Target, a bacterial protein containing a response regulatory domain: MPKVLLVEDDEMLHGMYTQKFKTQGYEVVSAYNGADGIKLAEAEHPDVILLDVIMPKMDGFVALKKLRKGSTTAKIPVILLTNLGQEEDVRKGRELGADDYFIKANHTPTEVVEKVKALLNK

Starting nanobody (VHH): EVQLVESGGRLVRTGGSLRLSCAASGSLSSIEIVGWFRQAPGKEREVVALIFFRTDITWHADFVKGRFTISRDNAKNTVYLQMNSLKPEDTAVYYCAAREIGSRGPYWGQGTQVTVSS

A model of the two together, with the target as the first chain:
């Protein structure tokens, strides 16, 4: 069963993505901030991480940088989710090693699952 | 600050229909998303449906798709959940929640009880 780590602080969006991934046969691990996301990535070894960029305490770019430095987490695919599609933010995400970048307002949960499936060849 | 009041929950028979209302008051100009959640006794709260105010895009959980419909009335600052073909497993306290642009919230209502008898 493929495992998704979802790092998203908003309970409404978190619930929407979790429900969709579970109905598509994924195990979902939930983190509500960047620091817990890093801890769970290390503990659960997910097949993919969905990482919100704008979060309190530790934003998604900081979390991604830390994941890429961790010996057990550096290779885990990461898709960034964001409310804004500014070219500077997309470039920053790519430079930090994100595997893909989604603007949340432009994509349905089904489209997000399809991108994860394509990334994992499923 | 946004205040939310749910209403319309009651006892209905299996196969019945019910419409829940979520009236919003306070500083409403910045609301981005409104949604319905439910929590059955002994279970975790789960999202049922969302509506995105900027685009009017709606989303419904698969377990209610085809039976429940979220909608809104901008003139009344009210969001609705039309529930059709109700089943005993739909029995829960239903909560309205709203999120403001810029990550304020979510704000939660106090909930309204829906009970579906067999």
């Amino acid at each position: 069963m493929p495992k998704v780590l979802l790092v998203e602080d908003d309970e409404m969006l978190h619930g929407m993505y979790t429900q969709k991934f579970k109905t598509q046969g994924y195990e979902v691990v939930s983190a509500y901030n960047g620091a817990d996301g890093i801890k769970l990535a290390e503990a659960e070894h997910p097949d993919v991480i969905l990482l919100d960029v704008i979060m309190p305490k530790m934003d998604g770019f900081v979390a991604l940088k830390k994941l890429r430095k961790g010996s057990t987490t550096a290779k885990i695919p990461v898709i960034l989710l964001t409310n804004l599609g500014q070219e500077e933010d997309v470039r920053k995400g790519r430079e930090l090693g994100a595997d893909d970048y989604f603007i949340k307002a432009n994509h349905t949960p089904t489209e997000v699952v399809e991108k994860v499936k394509a990334l994992l060849n499923k | 600050e946004v205040q939310l009041v749910e209403s319309g929950g009651r006892l209905v028979r299996t196969g019945g229909s019910l419409r829940l209302s979520c009236a919003a008051s306070g500083s409403l100009s910045s609301i981005e998303i409104v949604g319905w959640f439910r929590q059955a006794p002994g279970k975790e709260r789960e999202v049922v449906a969302l509506i995105f105010f900027r685009t009017d895009i709606t989303w419904h959980a698969d377990f209610v798709k085809g039976r429940f419909t979220i909608s809104r009335d901008n003139a009344k600052n009210t969001v609705y959940l039309q529930m059709n073909s109700l089943k005993p497993e739909d029995t829960a306290v239903y909560y309205c929640a709203a999120r403001e642009i810029g990550s304020r919230g979510p704000y939660w209502g106090q909930g309204t009880q829906v009970t579906v008898s067999s």

Residues are numbered sequentially along each chain, without an antibody numbering scheme. All structures and outcomes here are computed predictions, and real binding may differ.

The site is largely helical. The target's Met12, Leu13 and Met16 form a hydrophobic patch, covered by nanobody residues Ile33, Leu50, Phe52, Trp59 and Ala97 from the binding loops (CDRs) and Phe37 from the framework. Beside it, the target's Asp10 and Glu11 form salt bridges with the nanobody's Arg99 and Arg45, respectively. Each variant makes swaps in the working design, the best nanobody so far.

## Variant 1

What do Leu50Phe and Arg54Tyr do together in CDR2?

Result: Predicted affinity falls. Leu50 rests against target Met12 and Met16, while Arg54 has no steady contact. A rigid ring may crowd the methionines, but the variant cannot be placed reliably and neither swap is isolated. The starting nanobody remains the working design.

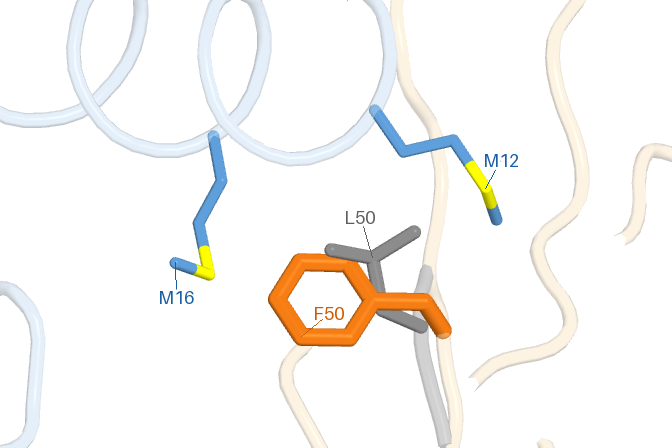
Leu50Phe overlaid on the earlier pose, with the old side chain gray, the new one orange, and target Met12 and Met16 blue. Each close-up shows one of several predicted models, with close polar atoms joined by dashes; only those that persist from model to model count as bonds in the text.

## Variant 2

How does the charge reversal Arg99Glu in CDR3 fare?

Result: Predicted binding is weaker, so Arg99 stays. Its salt bridge to target Asp10 is one that glutamate cannot make. The new pose is uncertain, but repulsion from this acidic stretch is a likely cause.

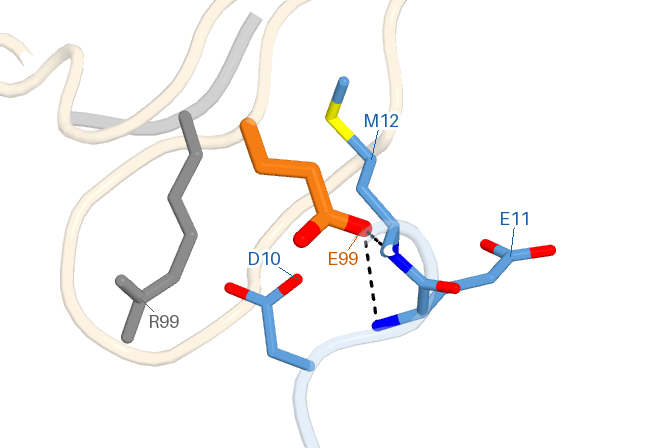
Arg99Glu beside target Asp10, Glu11 and Met12.

## Variant 3

What follows from Pro106Trp in CDR3?

Result: The predicted effect is negative, and the swap is dropped. Pro106 only grazes target Met12. Tryptophan may be too bulky here, though there is no dependable pose to confirm it.

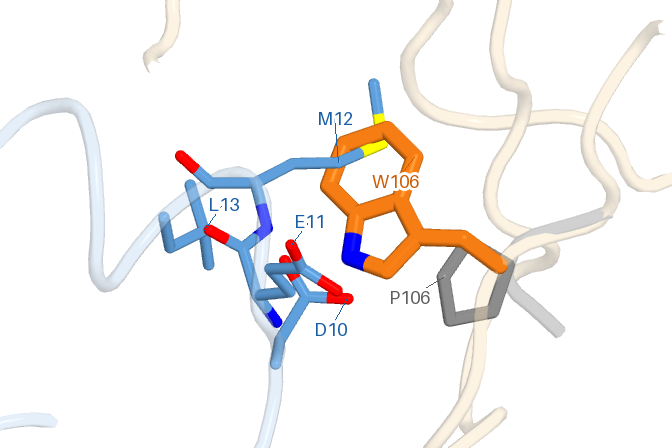
Pro106Trp overlaid on the earlier pose, near target Asp10 through Leu13.

## Variant 4

What about Pro106Asn at the same position?

Result: Predicted affinity rises. Where proline brushes target Met12, asparagine lightly touches Asp10 and Glu11 as well, while the nanobody's Ala97 loses its packing against Met12. A small polar amide plausibly suits this acidic edge. Pro106Asn enters the working design.

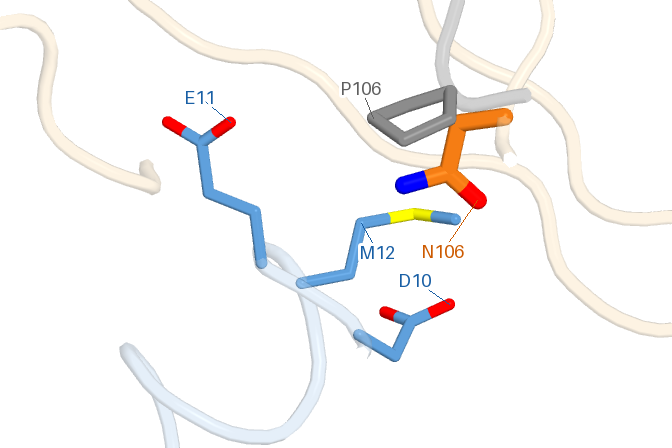
Pro106Asn beside target Asp10, Glu11 and Met12.

## Variant 5

Does Ile33Leu in CDR1 make a difference?

Result: Predicted affinity is about the same. Both isomers lie against target Met12 and Leu13, so either branching pattern seems to fit. The nanobody's Ala97 regains its packing on Met12, but the swap is not kept.

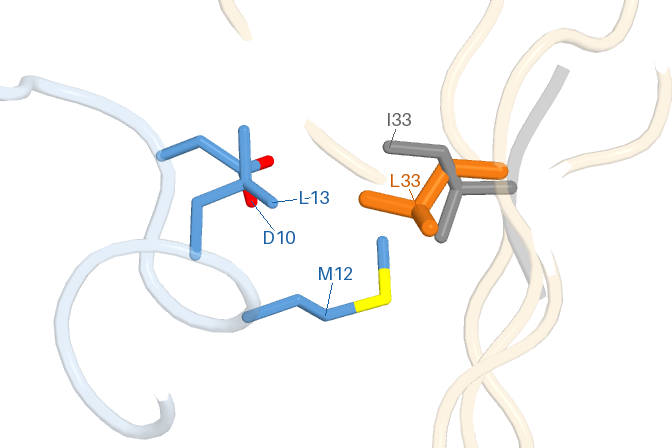
Ile33Leu with target Asp10, Met12 and Leu13.

## Variant 6

How do Val34Ile, Leu50Phe and Arg99Met, one in each CDR, combine?

Result: Predicted binding is far weaker, with no reliable pose, and all three are discarded. Val34 hardly reaches target Met12. Methionine cannot replace Arg99's salt bridge to target Asp10, and phenylalanine may again crowd the hydrophobic patch, but their shares of the loss are unknown.

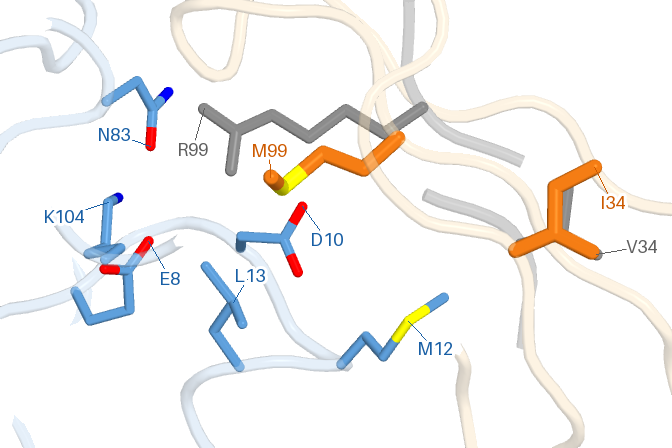
Arg99Met and Val34Ile near target Asp10, Met12 and Leu13.

## Variant 7

What happens when Ile33Leu is paired with Gly105Pro in CDR3?

Result: The predicted effect is neutral. Leu33 keeps isoleucine's contacts with target Met12 and Leu13, and the nanobody's Ala97 again settles against Met12. Position 105 makes no lasting contact as glycine or proline. The working design is unchanged.

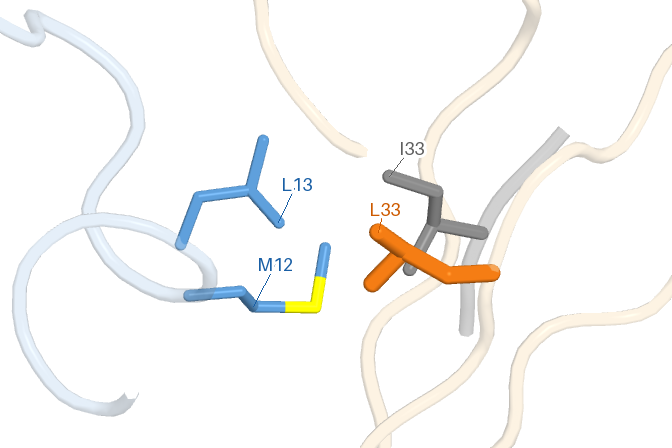
Ile33Leu against target Met12 and Leu13.

## Variant 8

What comes of Ile33Ala in CDR1 with Ala97Met and Asn106Tyr in CDR3?

Result: Predicted affinity falls sharply, and nothing is kept. Alanine removes much of the side chain covering target Met12 and Leu13, while the other swaps add bulk where contact with Met12 was light. Both a gap and crowding are possible, but the pose is unresolved.

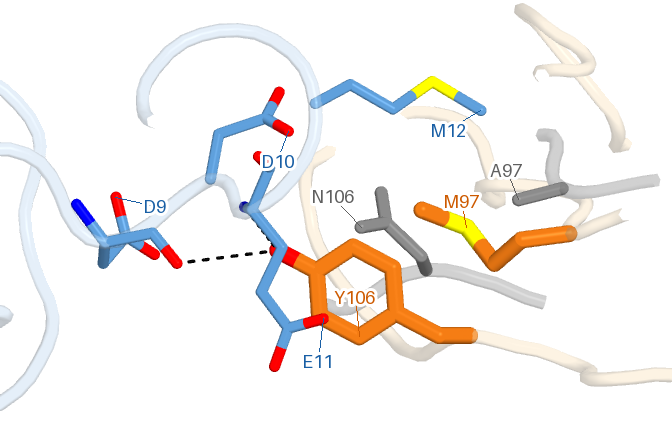
Asn106Tyr and Ala97Met near target Asp9 through Met12.

## Variant 9

How does Leu50Lys fare alongside Arg104Trp and Asn106His in CDR3?

Result: The variant is predicted to bind far worse and is set aside. Lysine brings a charge to the position facing target Met12 and Met16, where burying it is probably costly. Arg104's contact with target Pro56 and Asn106's light contacts may also suffer, though no trustworthy pose emerges.

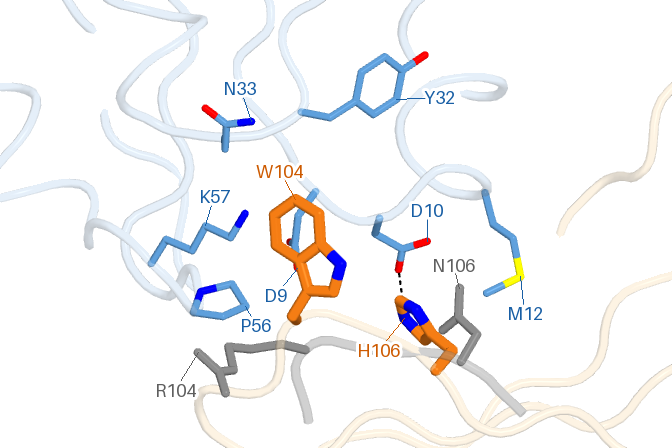
Arg104Trp and Asn106His near target Asp9, Asp10, Met12 and Pro56.

## Variant 10

What is the effect of Leu50Glu, Arg99Tyr and Asn106Tyr?

Result: Predicted affinity is much lower, and the working design stands. The swaps put a charge by the target's methionines, remove the salt bridge to its Asp10 and add a ring at its acidic edge. Any of these could contribute, and the variant's placement is uncertain.

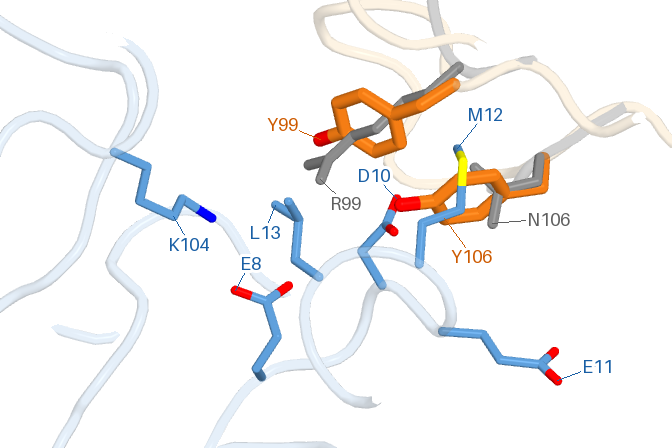
Arg99Tyr and Asn106Tyr overlaid on the earlier pose, near target Asp10, Glu11 and Met12.

## Variant 11

What do Ile31Phe and Ile33Leu in CDR1 do with Phe53Ile in CDR2?

Result: Predicted binding is stronger, and all three join the working design. Positions 31 and 53 have no steady contact before or after, and position 33 still covers target Met12 and Leu13. New packing appears elsewhere: nanobody Phe52, Thr55 and Ala97 meet target Lys104, Ala105 and Met12, respectively. Since Ile33Leu alone is neutral, the other swaps or the combination may be repositioning the loops.

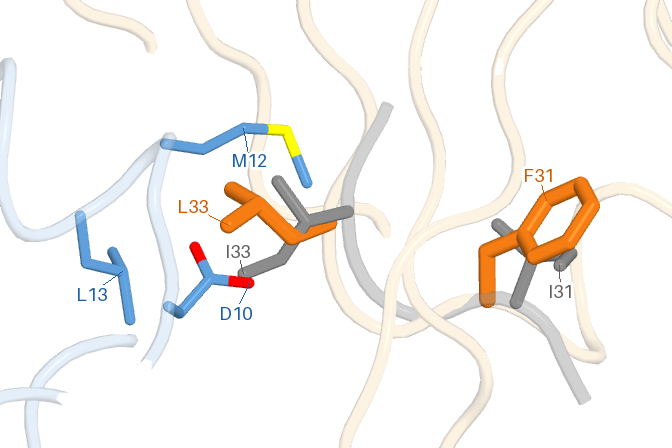
Ile33Leu and Ile31Phe with target Asp10, Met12 and Leu13.

## Variant 12

How do two aromatic swaps in CDR3, Arg99Tyr and Arg104Trp, turn out?

Result: The predicted effect is strongly negative, so both arginines stay. Trp104 lies against target Ile54, Met55 and Pro56, as arginine does. Tyr99, however, loses the salt bridge to target Asp10 and merely skims that area, making it the likelier cause.

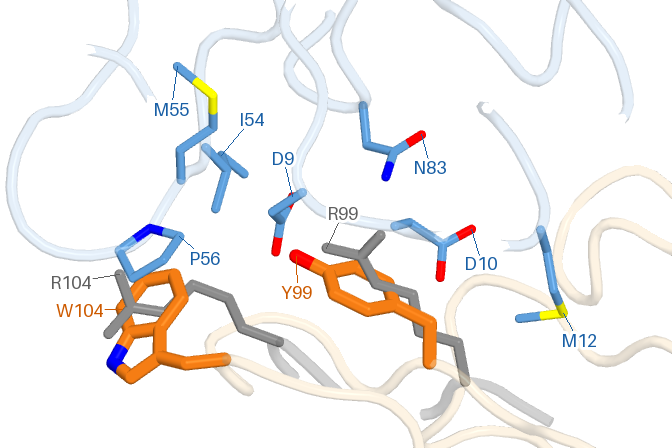
Arg99Tyr and Arg104Trp with target Asp10, Ile54, Met55 and Pro56.

## Variant 13

What does Leu50Tyr do on its own?

Result: Predicted affinity falls steeply, and Leu50 is retained. Leucine fits against target Met12 and Met16, whereas the tyrosine variant finds no convincing pose. This single swap suggests that the space cannot take a large ring with a polar tip.

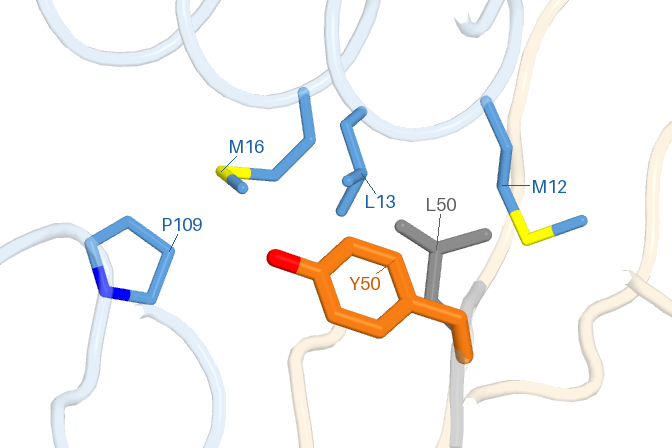
Leu50Tyr among target Met12, Leu13, Met16 and Pro109.

## Variant 14

Where do Ala97Gly and Arg104Leu in CDR3 lead?

Result: Predicted binding is essentially unchanged, and neither is adopted. Glycine loosens the contact with target Met12, while Leu104 preserves those with target Ile54, Met55 and Pro56. Nanobody Leu50 gains packing on target Leu13 and nanobody Trp108 loses it on Glu11, changes that may offset each other.

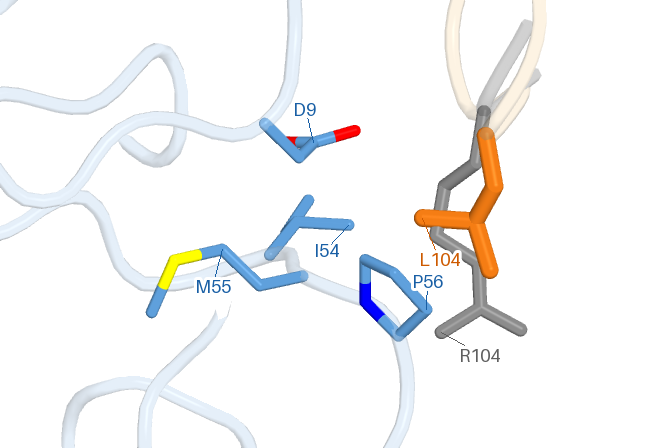
Arg104Leu beside target Asp9, Ile54, Met55 and Pro56.

## Variant 15

What happens with Glu32His, Trp59Val and Ala97Phe, spread across the three CDRs?

Result: This variant is predicted to bind much worse and is dropped. In the working design, Glu32 hydrogen-bonds to target Asn83, Trp59 spans target Met16, Gln19 and Pro109, and Ala97 sits against target Met12. Valine may cover too little and phenylalanine may not fit, but the new contacts cannot be established.

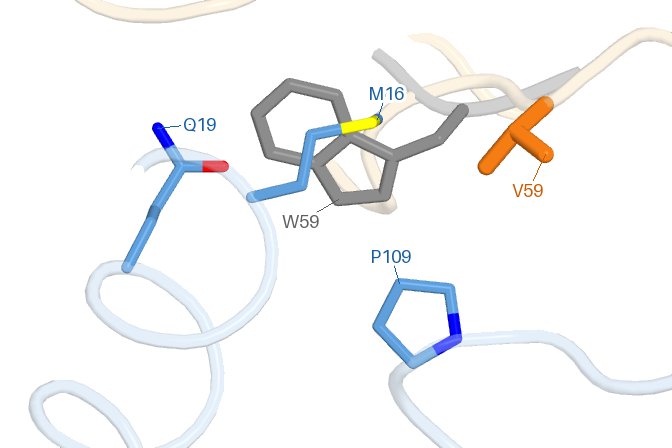
Trp59Val with target Met16, Gln19 and Pro109.

## Variant 16

How do Leu50Val and Trp59Val in CDR2 fare with Ala98Asp in CDR3?

Result: Predicted affinity is lower, so none carries forward. Val50 still reaches both target methionines, and position 98 still only grazes Met12. Val59 keeps target Met16 and Pro109 but loses Gln19. Nearby contacts rearrange, with nanobody Asp62 trading a hydrogen bond to Gln19 for a salt bridge to target Lys20. Reduced coverage or the added charge could explain the loss.

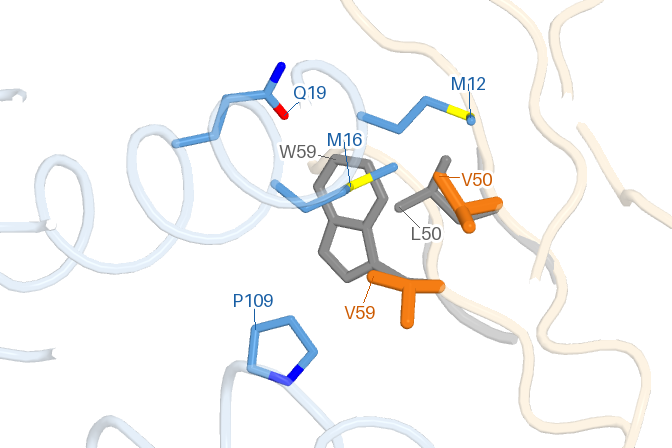
Trp59Val and Leu50Val with target Met12, Met16, Gln19 and Pro109.

## Variant 17

What is the outcome of Phe52Ile in CDR2 with Arg99Ile and Asn106Trp?

Result: Predicted binding is much weaker, the pose is doubtful, and the swaps are discarded. They remove the ring that meets target Leu13, Lys104 and Ala105. They also replace two partners of target Asp10, the salt-bridging Arg99 and the now hydrogen-bonded Asn106, so several losses may add up.

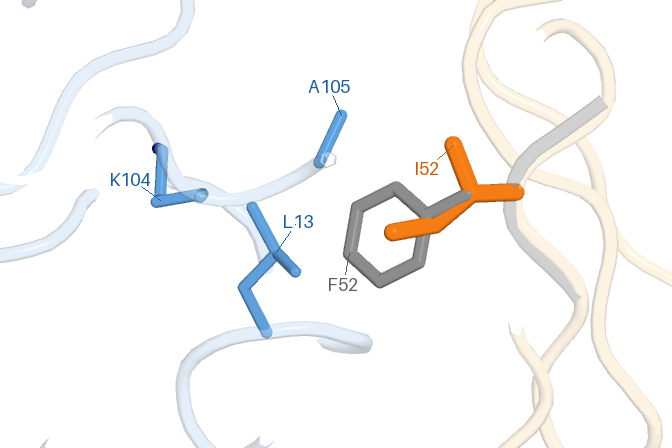
Phe52Ile overlaid on the earlier pose, with target Leu13, Lys104 and Ala105.

## Variant 18

What do Leu50Ile, Thr55Leu and Ile57His do within CDR2?

Result: Predicted affinity holds roughly level, leaving the working design as it is. Ile50 keeps both target methionines covered. Leu55 gives up threonine's hydrogen bond to the target's Ala105 backbone but packs against target Ala105 and Asn106. Position 57 shifts from target Asn106 to Thr108, and nanobody Phe52 exchanges target Lys104 and Ala105 for Met16. The trades appear to balance.

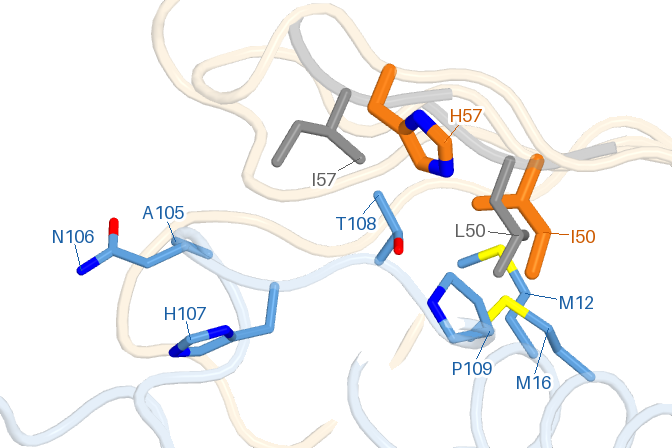
Leu50Ile and Ile57His with target Met12, Met16, Asn106 and Thr108.

## Variant 19

How does Ile57Met in CDR2 combine with Arg104Ser in CDR3?

Result: Predicted affinity is far higher, and both enter the working design. Met57 leaves target Asn106 and only brushes target Lys104, Ala105 and His107. Ser104 replaces packing against target Ile54, Met55 and Pro56 with faint contacts to Asp9 and Pro56. Nanobody Arg54 and Asp62 gain packing on target Leu84 and Gln19, respectively, while nanobody Glu32, Arg54 and Asn106 lose hydrogen bonds. These contacts do not readily explain so large a gain, and neither swap can be credited alone.

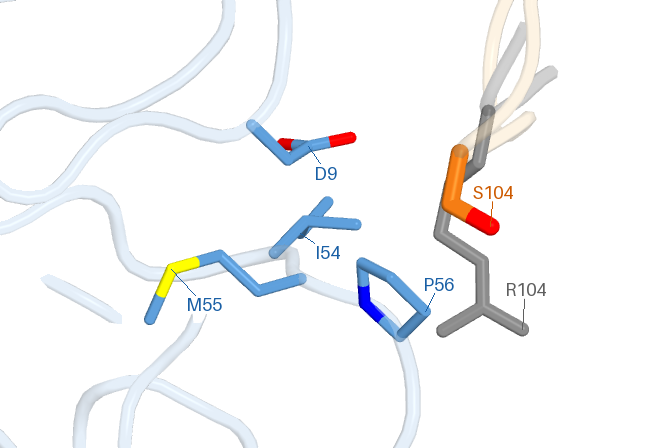
Arg104Ser near target Asp9, Ile54, Met55 and Pro56.

## The final design

Variant 19 is the best overall and is predicted to bind far better than the start. It carries Ile31Phe, Ile33Leu, Phe53Ile, Ile57Met, Arg104Ser and Pro106Asn, and its interface is modelled with confidence.

Final nanobody: EVQLVESGGRLVRTGGSLRLSCAASGSLSSFELVGWFRQAPGKEREVVALIFIRTDMTWHADFVKGRFTISRDNAKNTVYLQMNSLKPEDTAVYYCAAREIGSSGNYWGQGTQVTVSS

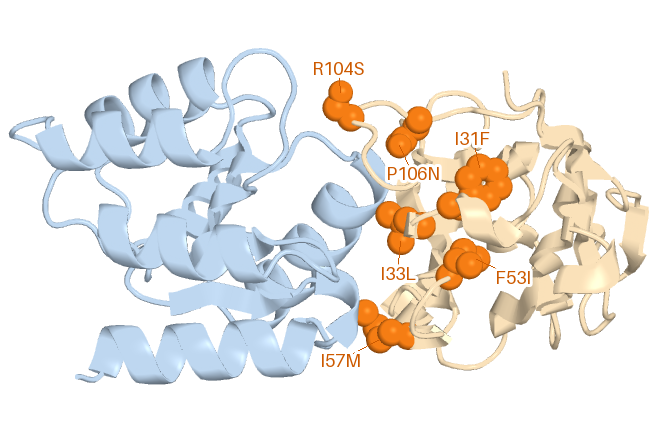
The whole final complex, with the target pale blue, the nanobody pale orange and the side chains that differ from the start as orange spheres.

## What this target wants

The predictions favor a close hydrophobic fit over target Met12, Leu13 and Met16. On the nanobody, that means leucine or isoleucine at 33 and 50, a small residue at 97, and the aromatic Phe37, Phe52 and Trp59. Support for positions 52, 59 and 97 comes from contacts and combined swaps, and Phe37 is never varied.

At the target's acidic edge they favor positive partners: nanobody Arg99 bridges Asp9 and Asp10 in the final model, and Arg45 pairs with Glu11. Nearby, at nanobody position 106, asparagine is preferred to proline or tryptophan. Around the rim, Met57 with Ser104, and Phe31 with Leu33 and Ile53, are favored as sets, possibly through indirect effects.

The predictions argue against replacing Arg99, putting a ring or a charge at nanobody position 50, or placing an aromatic side chain at its position 106. Every variant that does any of these is predicted to bind worse.